The starting design was a 66-residue, three-helix minibinder set against a DUF985 domain-containing protein from Gammaproteobacteria.

Target sequence: MKHYQHWIDHLQLTPHPEGGYYRRIYESKHPIQTDNGKRHSATAIQFLLTSGDFSAWHRIKSDELWFYQQGCPLVIRSINSAGELSETYLGAEHELTACVSANTWFCSEPITAKPSDYSLVSCMVTPGFDFADFEMGKKEQLAAHYPKHTALINRLCRD

Starting binder sequence: GDDSPEKREEAKKALFAFMHKEAGGAFSDKMLEKLFERVDAHYKRVEAGKVDQDAKVEKYIKSLSQ

The two are predicted to dock like this:
């Protein structure tokens, strides 16, 4: 497996506010009207999570499809409206695709062996991604809503 | 080292203003401080010090523009 810096350089990835590195690769030319304003009908990114890093707990107002590309397996964790935790593993020997439904709190992290390791995925958001729809998890607030998952929340938030 | 402390602080303020405008309260100031550190370190590596702090942040903001 190549060092994760190879992919950051090769794919011209930049830091994502939730964690990891990304580049937007697709924006639909067809706008749609949503309750929160106009959006592209879909957007997509390449997304890289490096060893020891994670995509912090967050939610958006759109569905997000995750497509495994290469590297180490990656786990997506989500909390449904009833407060129940789900885990989906993406990887060459696991699921190749997952969907996180709109308004669902979720995070992800790679399952790595070496410091140079990574997971590489593509993510598609529909309706297209806009920061106006984006919410980062905050440790105290999120743990107060889902106290059964306090340890996992504290580990995978960025505040 | 780095660019001047004044230019670094101006760049940090520009990132904060952009994120507060685009994402409202989604990011705390502590989160944005950590994001700025990651952005600064990333562009120092990929640009090899060839671009001043304002240009690095402007590049990053463009990568977020959606």
């Amino acid at each position: 497996m190549k060092h994760y810096q190879h992919w950051i350089d090769h794919l011209q990835l930049t830091p994502h506010p939730e964690g990891g590195y990304y580049r937007r690769i697709y924006e639909s030319k067809h706008p749609i009207q949503t309750d929160n304003g106009k959006r592209h009908s879909a957007t997509a990114i390449q997304f890289l999570l490096t060893s020891g890093d994670f995509s912090a707990w967050h939610r958006i107002k759109s569905d997000e499809l995750w497509f495994y590309q290469q590297g180490c397996p990656l786990v997506i964790r989500s909390i449904n409206s009833a407060g129940e935790l789900s885990e989906t593993y993406l990887g060459a020997e696991h699921e190749l695709t997952a969907c996180v439904s709109a308004n669902t709190w979720f995070c992800s992290e790679p399952i790595t062996a070496k410091p140079s390791d990574y997971s590489l995925v593509s993510c598609m958001v529909t309706p297209g991604f806009d920061f106006a729809d984006f919410e980062m998890g905050k440790k105290e607030q999120l743990a107060a809503h889902y106290p059964k998952h306090t340890a996992l929340i504290n580990r995978l938030c960025r505040d | 080292g780095d660019d001047s402390p004044e230019k670094r602080e101006e760049a940090k303020k520009a990132l904060f203003a952009f994120m507060h405008k685009e994402a409202g309260g989604a990011f705390s100031d502590k989160m944005l401080e950590k994001l700025f550190e990651r952005v600064d370190a990333h562009y120092k590596r990929v640009e090899a010090g060839k671009v001043d702090q304002d240009a690095k942040v402007e590049k990053y903001i463009k990568s977020l523009s959606q």

No binding was measured, and every structure and outcome here is a computed prediction.

The binder's first helix and following loop lay against target F131 and F134, with binder F27 also reaching P17 and M136. Its second helix ran from target R158 and D159 past P17 and P15 to Q5 and D9. Its third helix met target T14, P15, P17, Y22 and F131. All substitutions below are in the binder.

The first design carried L35->F + A48->N + Q53->W. L35, in the second helix, had rested on target P17, while the other two had no stable contact. The predicted effect was positive, and this became the current lead. F35 spread across target P15, H16 and P17, although binder H42 and R45 each lost a hydrogen bond. Aromatic rings stack well on prolines, a plausible source of the gain, but N48 and W53 may have helped without touching the target.

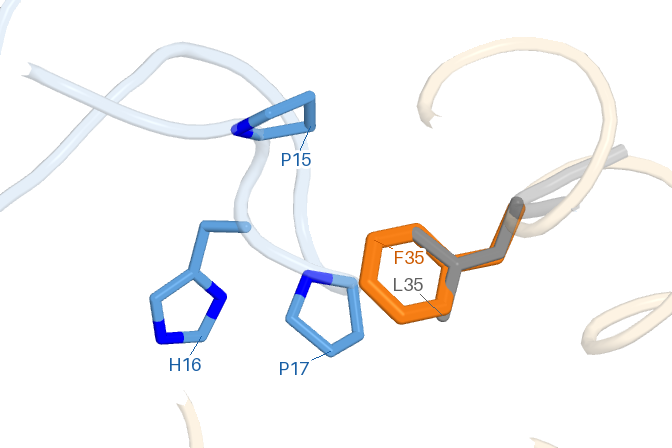
L35->F beside target P15, H16 and P17, with the old side chain gray, the new one orange and target residues blue. Dashes in these pictures mark polar contacts in a single prediction; only those that persist from model to model count as bonds in the text.

Next came V39->Q + L64->E. V39 had touched target P15, and L64, in the third helix, lay against target Y22. The predicted effect was strongly negative, and no reliable pose emerged. Polar replacements may have suited these ring surfaces poorly.

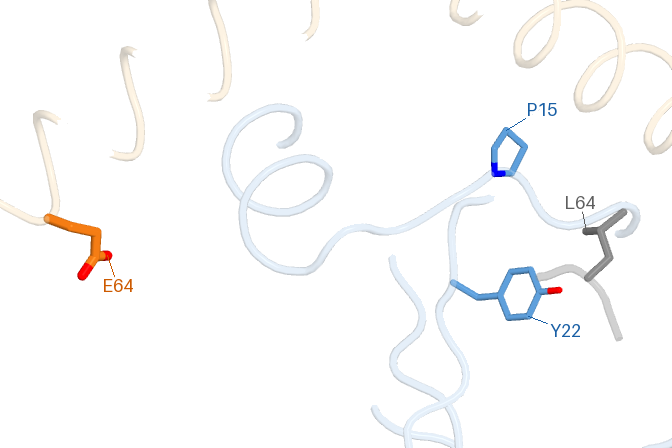
L64->E overlaid on the earlier pose, near target P15 and Y22.

In E22->K + H42->L, the first-helix glutamate had sat near the like-charged target D130, and H42 against target P15. The pair had a large negative predicted effect. K22 formed a salt bridge with D130, while L42 shifted to target T14. Since the charge pairing looked favorable, losing the histidine was the likelier cost.

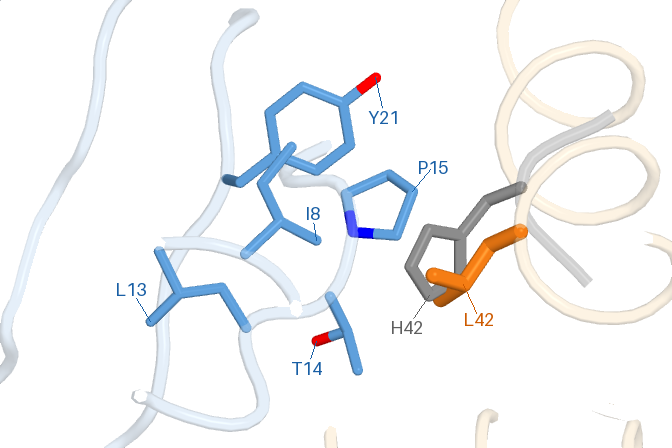
H42->L among target L13, T14, P15 and Y21.

M31->L + F35->L altered two second-helix residues, one touching target M136, K138 and D159, the other covering P15 to P17. The prediction was sharply negative, with the binder's placement uncertain. Leucine may have lacked both methionine's reach and phenylalanine's flat face.

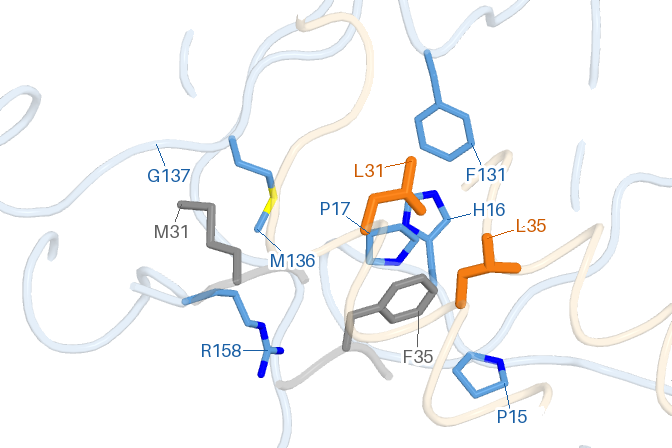
M31->L + F35->L overlaid on the earlier pose, near target P15, P17 and M136.

Y60->H + L64->F changed the third helix where it met target T14 and Y22, respectively. Here the predicted effect was heavily negative. H60 added a hydrogen bond to the target P15 backbone, and F64 reached target P17 and F131. These added contacts did not explain the decline.

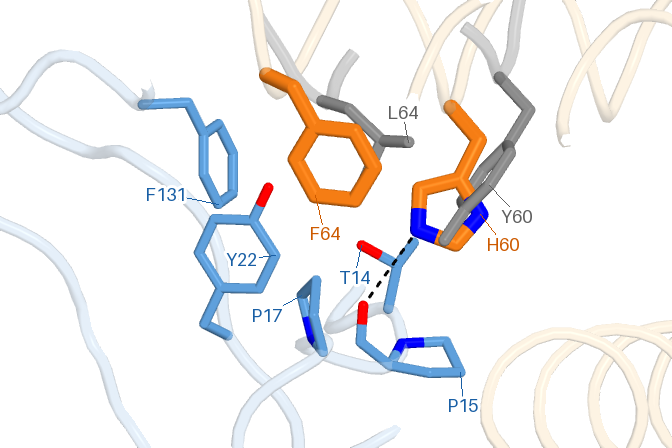
Y60->H + L64->F near target T14, P15, P17, Y22 and F131.

F27->M + R38->Q replaced the loop's central aromatic residue and a second-helix arginine that hydrogen-bonded to the backbone of target H16 and G20. The predicted effect was neutral, so the lead stood. M27 kept only target P17, and Q38 merely grazed the surface. Binder F18 and A26 picked up target F131 and F134, perhaps compensating.

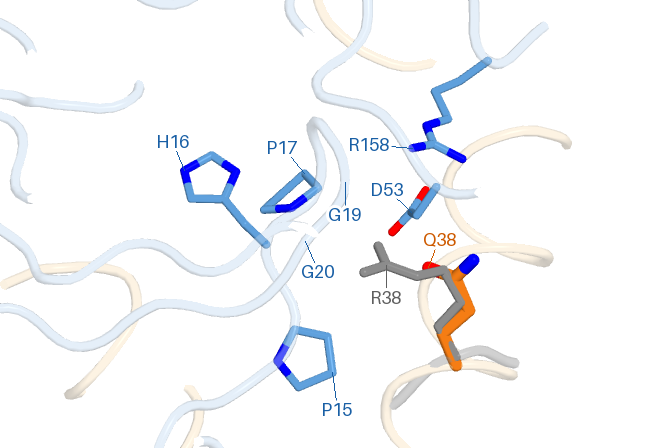
R38->Q near target P15, H16, G20 and R158.

A23->V + R38->H + L64->P touched every helix: A23 had brushed target F131, R38 had bonded to the target backbone, and L64 had met target Y22. The effect was predicted to be strongly negative, and the pose could not be trusted. Proline may have disrupted the third helix, though the other substitutions could share the blame.

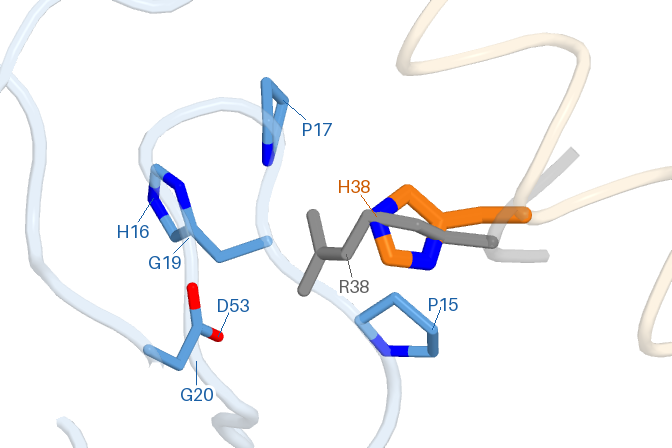
R38->H overlaid on the earlier pose, near target H16, G19 and G20.

A26->V + S63->E involved light contacts, from the loop to target F134 through M136 and from the third helix to target Y22. The prediction was essentially unchanged, and neither was kept. V26 sat more firmly on its neighbors and E63 stayed marginal, while binder K30 left target D159. Small gains and losses may have cancelled.

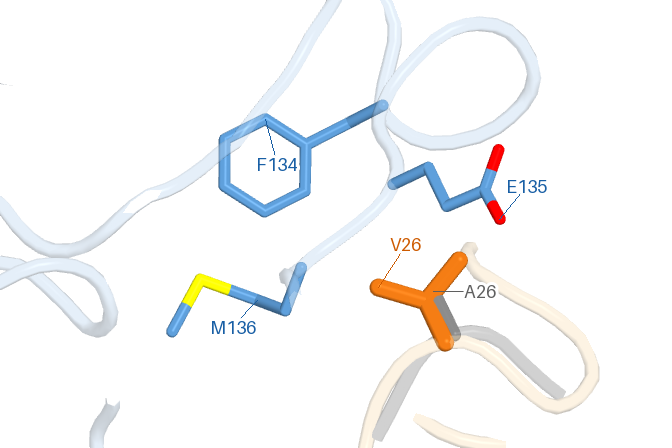
A26->V beside target F134, E135 and M136.

With E22->T + M31->Q, the glutamate near target D130 and the methionine reaching target M136 were both exchanged. Again the predicted effect was neutral, leaving the lead in place. T22 touched target F131, and Q31 retained only D159. Relief of charge repulsion may have offset the lost packing.

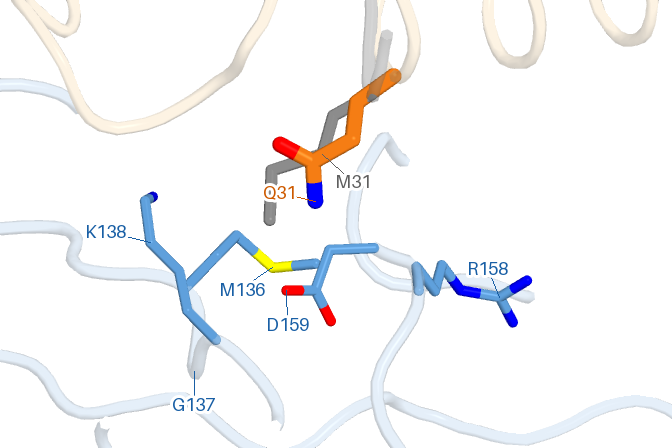
M31->Q near target M136, K138 and D159.

E22->K + V46->K paired a charge reversal beside target D130 with a change at a second-helix valine that had no lasting contact. The predicted effect was positive, and both entered the current lead. K22 formed a salt bridge with D130, leaned on target F131 and kept the backbone hydrogen bond to A132, while K46 brushed target D9. Both lysines faced acidic residues, suggesting better charge matching. This also pointed to H42->L as the earlier liability.

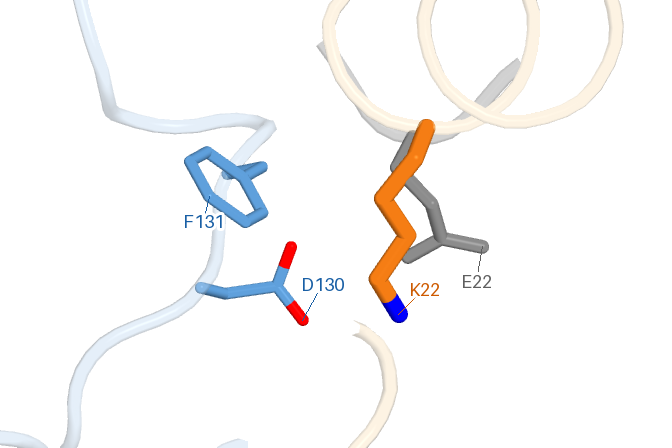
E22->K beside target D130 and F131.

K22->Y + M31->V + R45->K altered the partners of target D130, of R158 and D159, and of Q5 and D9, respectively. A large negative effect was predicted. V31 kept its contacts, but the salt bridges to D130 and D9 both vanished. That combined loss may have mattered, although position 22 had tolerated a neutral threonine.

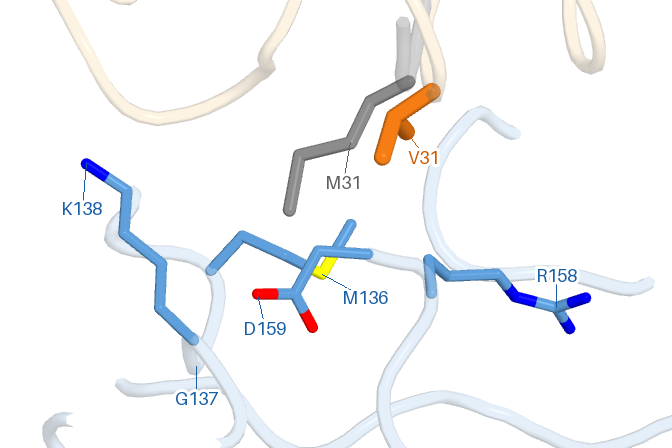
M31->V near target M136, R158 and D159.

In K34->I + Y43->F, both in the second helix, the lysine had hydrogen-bonded to the target R158 backbone and the tyrosine had grazed target T14. The predicted effect was markedly negative, with no dependable pose. Isoleucine's side chain cannot donate that bond, which offered one possible reason.

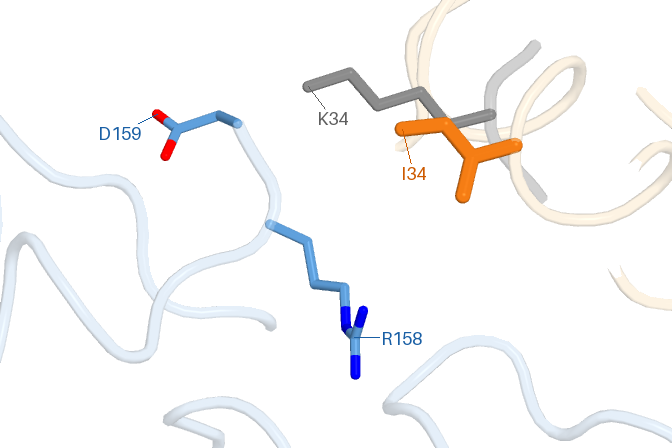
K34->I overlaid on the earlier pose, near target R158 and D159.

A23->E + K34->E + R38->K changed an alanine resting on target F131 and two donors to the target backbone, at R158 and at H16 and G20. The prediction turned strongly negative. E23 and E34 made only glancing contact, while K38 kept the G20 bond and paired with target D53. The glutamates were plausible culprits, one facing aromatic rings and the other unable to donate lysine's hydrogen bond.

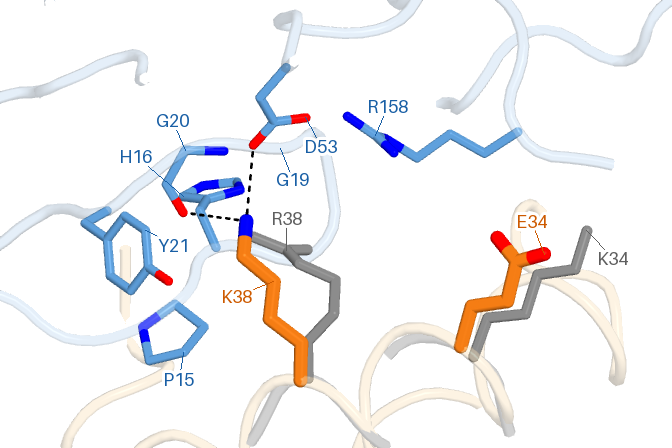
K34->E + R38->K near target G20, Y21, D53 and R158.

R38->L + L64->F replaced the arginine at target H16 and G20 and a leucine that now only skimmed target Y22 and F131. The predicted effect was deeply negative, and the binding geometry remained uncertain. Both designs containing F64 had fared badly, hinting that its bulk was unwelcome, though L38 also gave up side-chain hydrogen bonding.

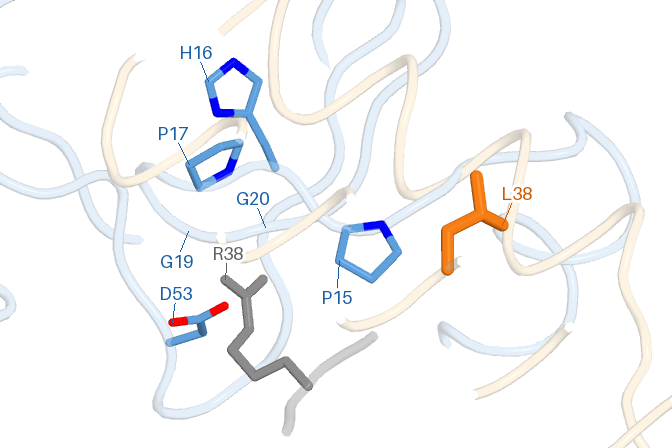
R38->L overlaid on the earlier pose, near target H16, G19 and G20.

D54->E + Y60->V changed two third-helix residues that had no persistent target contact in the current lead. The pair had a positive predicted effect and was carried forward. Neither new residue engaged the target, but binder M31 regained target M136 and L64 settled onto P17. The benefit was probably indirect, perhaps through how the helices packed.

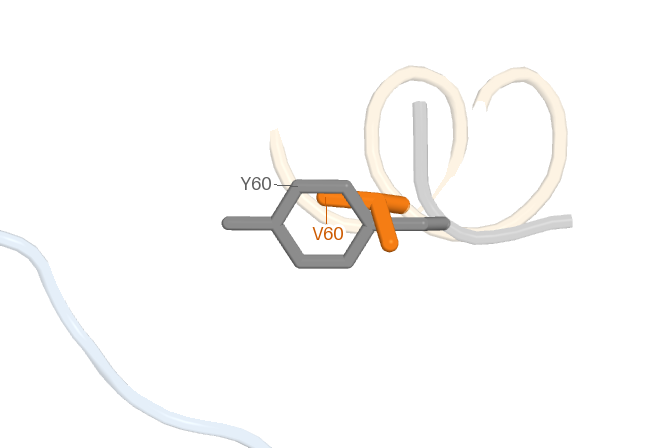
Y60->V, with no target residue close enough to be drawn.

F35->L + R45->E exchanged the ring over target P15 to P17 and an arginine now just brushing target Q5. The predicted effect was large and negative. L35 held only P17, E45 had no stable contact, and the salt bridges to target D130 and D53 disappeared. Reduced proline coverage and a negative charge near target D9 may both have contributed.

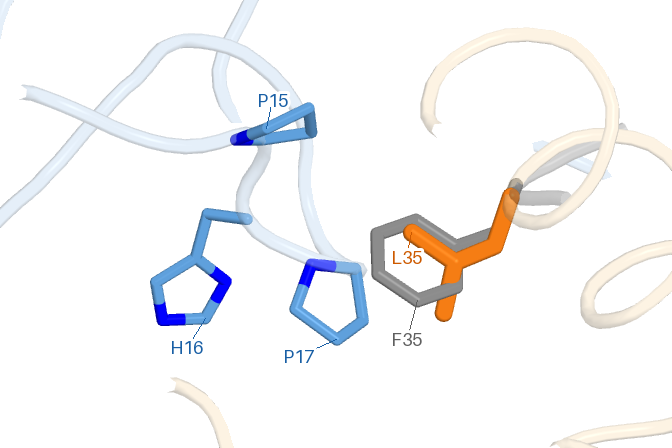
F35->L beside target P15, H16 and P17.

The best design overall therefore carried E22->K + L35->F + V46->K + A48->N + Q53->W + D54->E + Y60->V. Its predicted improvement over the start was large, and its interface was modelled with confidence.

Final binder sequence: GDDSPEKREEAKKALFAFMHKKAGGAFSDKMLEKFFERVDAHYKRKENGKVDWEAKVEKVIKSLSQ

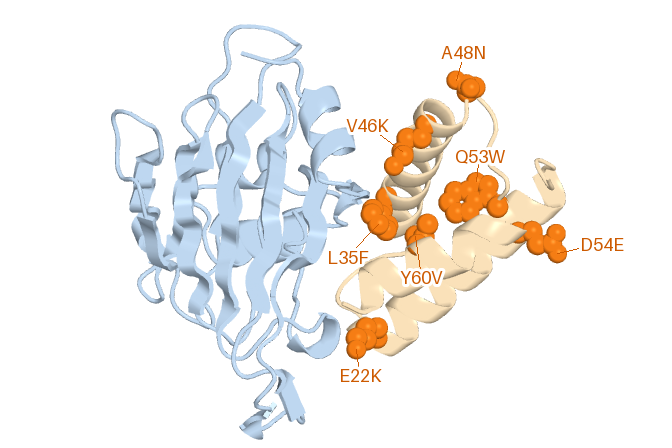
The final complex, with the target pale blue, the binder pale orange and side chains that differ from the start as orange spheres.

For this target, the predictions favor nonpolar cover over two neighboring surfaces. Target P15 to P17 suited an aromatic ring at binder position 35, supported by V39, H42 and a modestly sized L64. Target F131, F134 and M136 were covered by binder M19, A23, F27 and M31, although positions 27 and 31 showed some tolerance.

Around these surfaces, the predictions favor positive charges and hydrogen-bond donors: binder K22 facing target D130, K34 reaching the R158 backbone, and R38 meeting D53 and the H16 and G20 backbone. A design with Q38 held level, so that arginine appeared useful rather than essential.

The choices to avoid were leucine at binder position 35 or 42, losing the donor at 34, acidic residues at 23 or 45, and charge, proline or extra bulk at 64. Because substitutions always came in groups, these remain inferences, and extra contacts alone did not guarantee better predicted binding.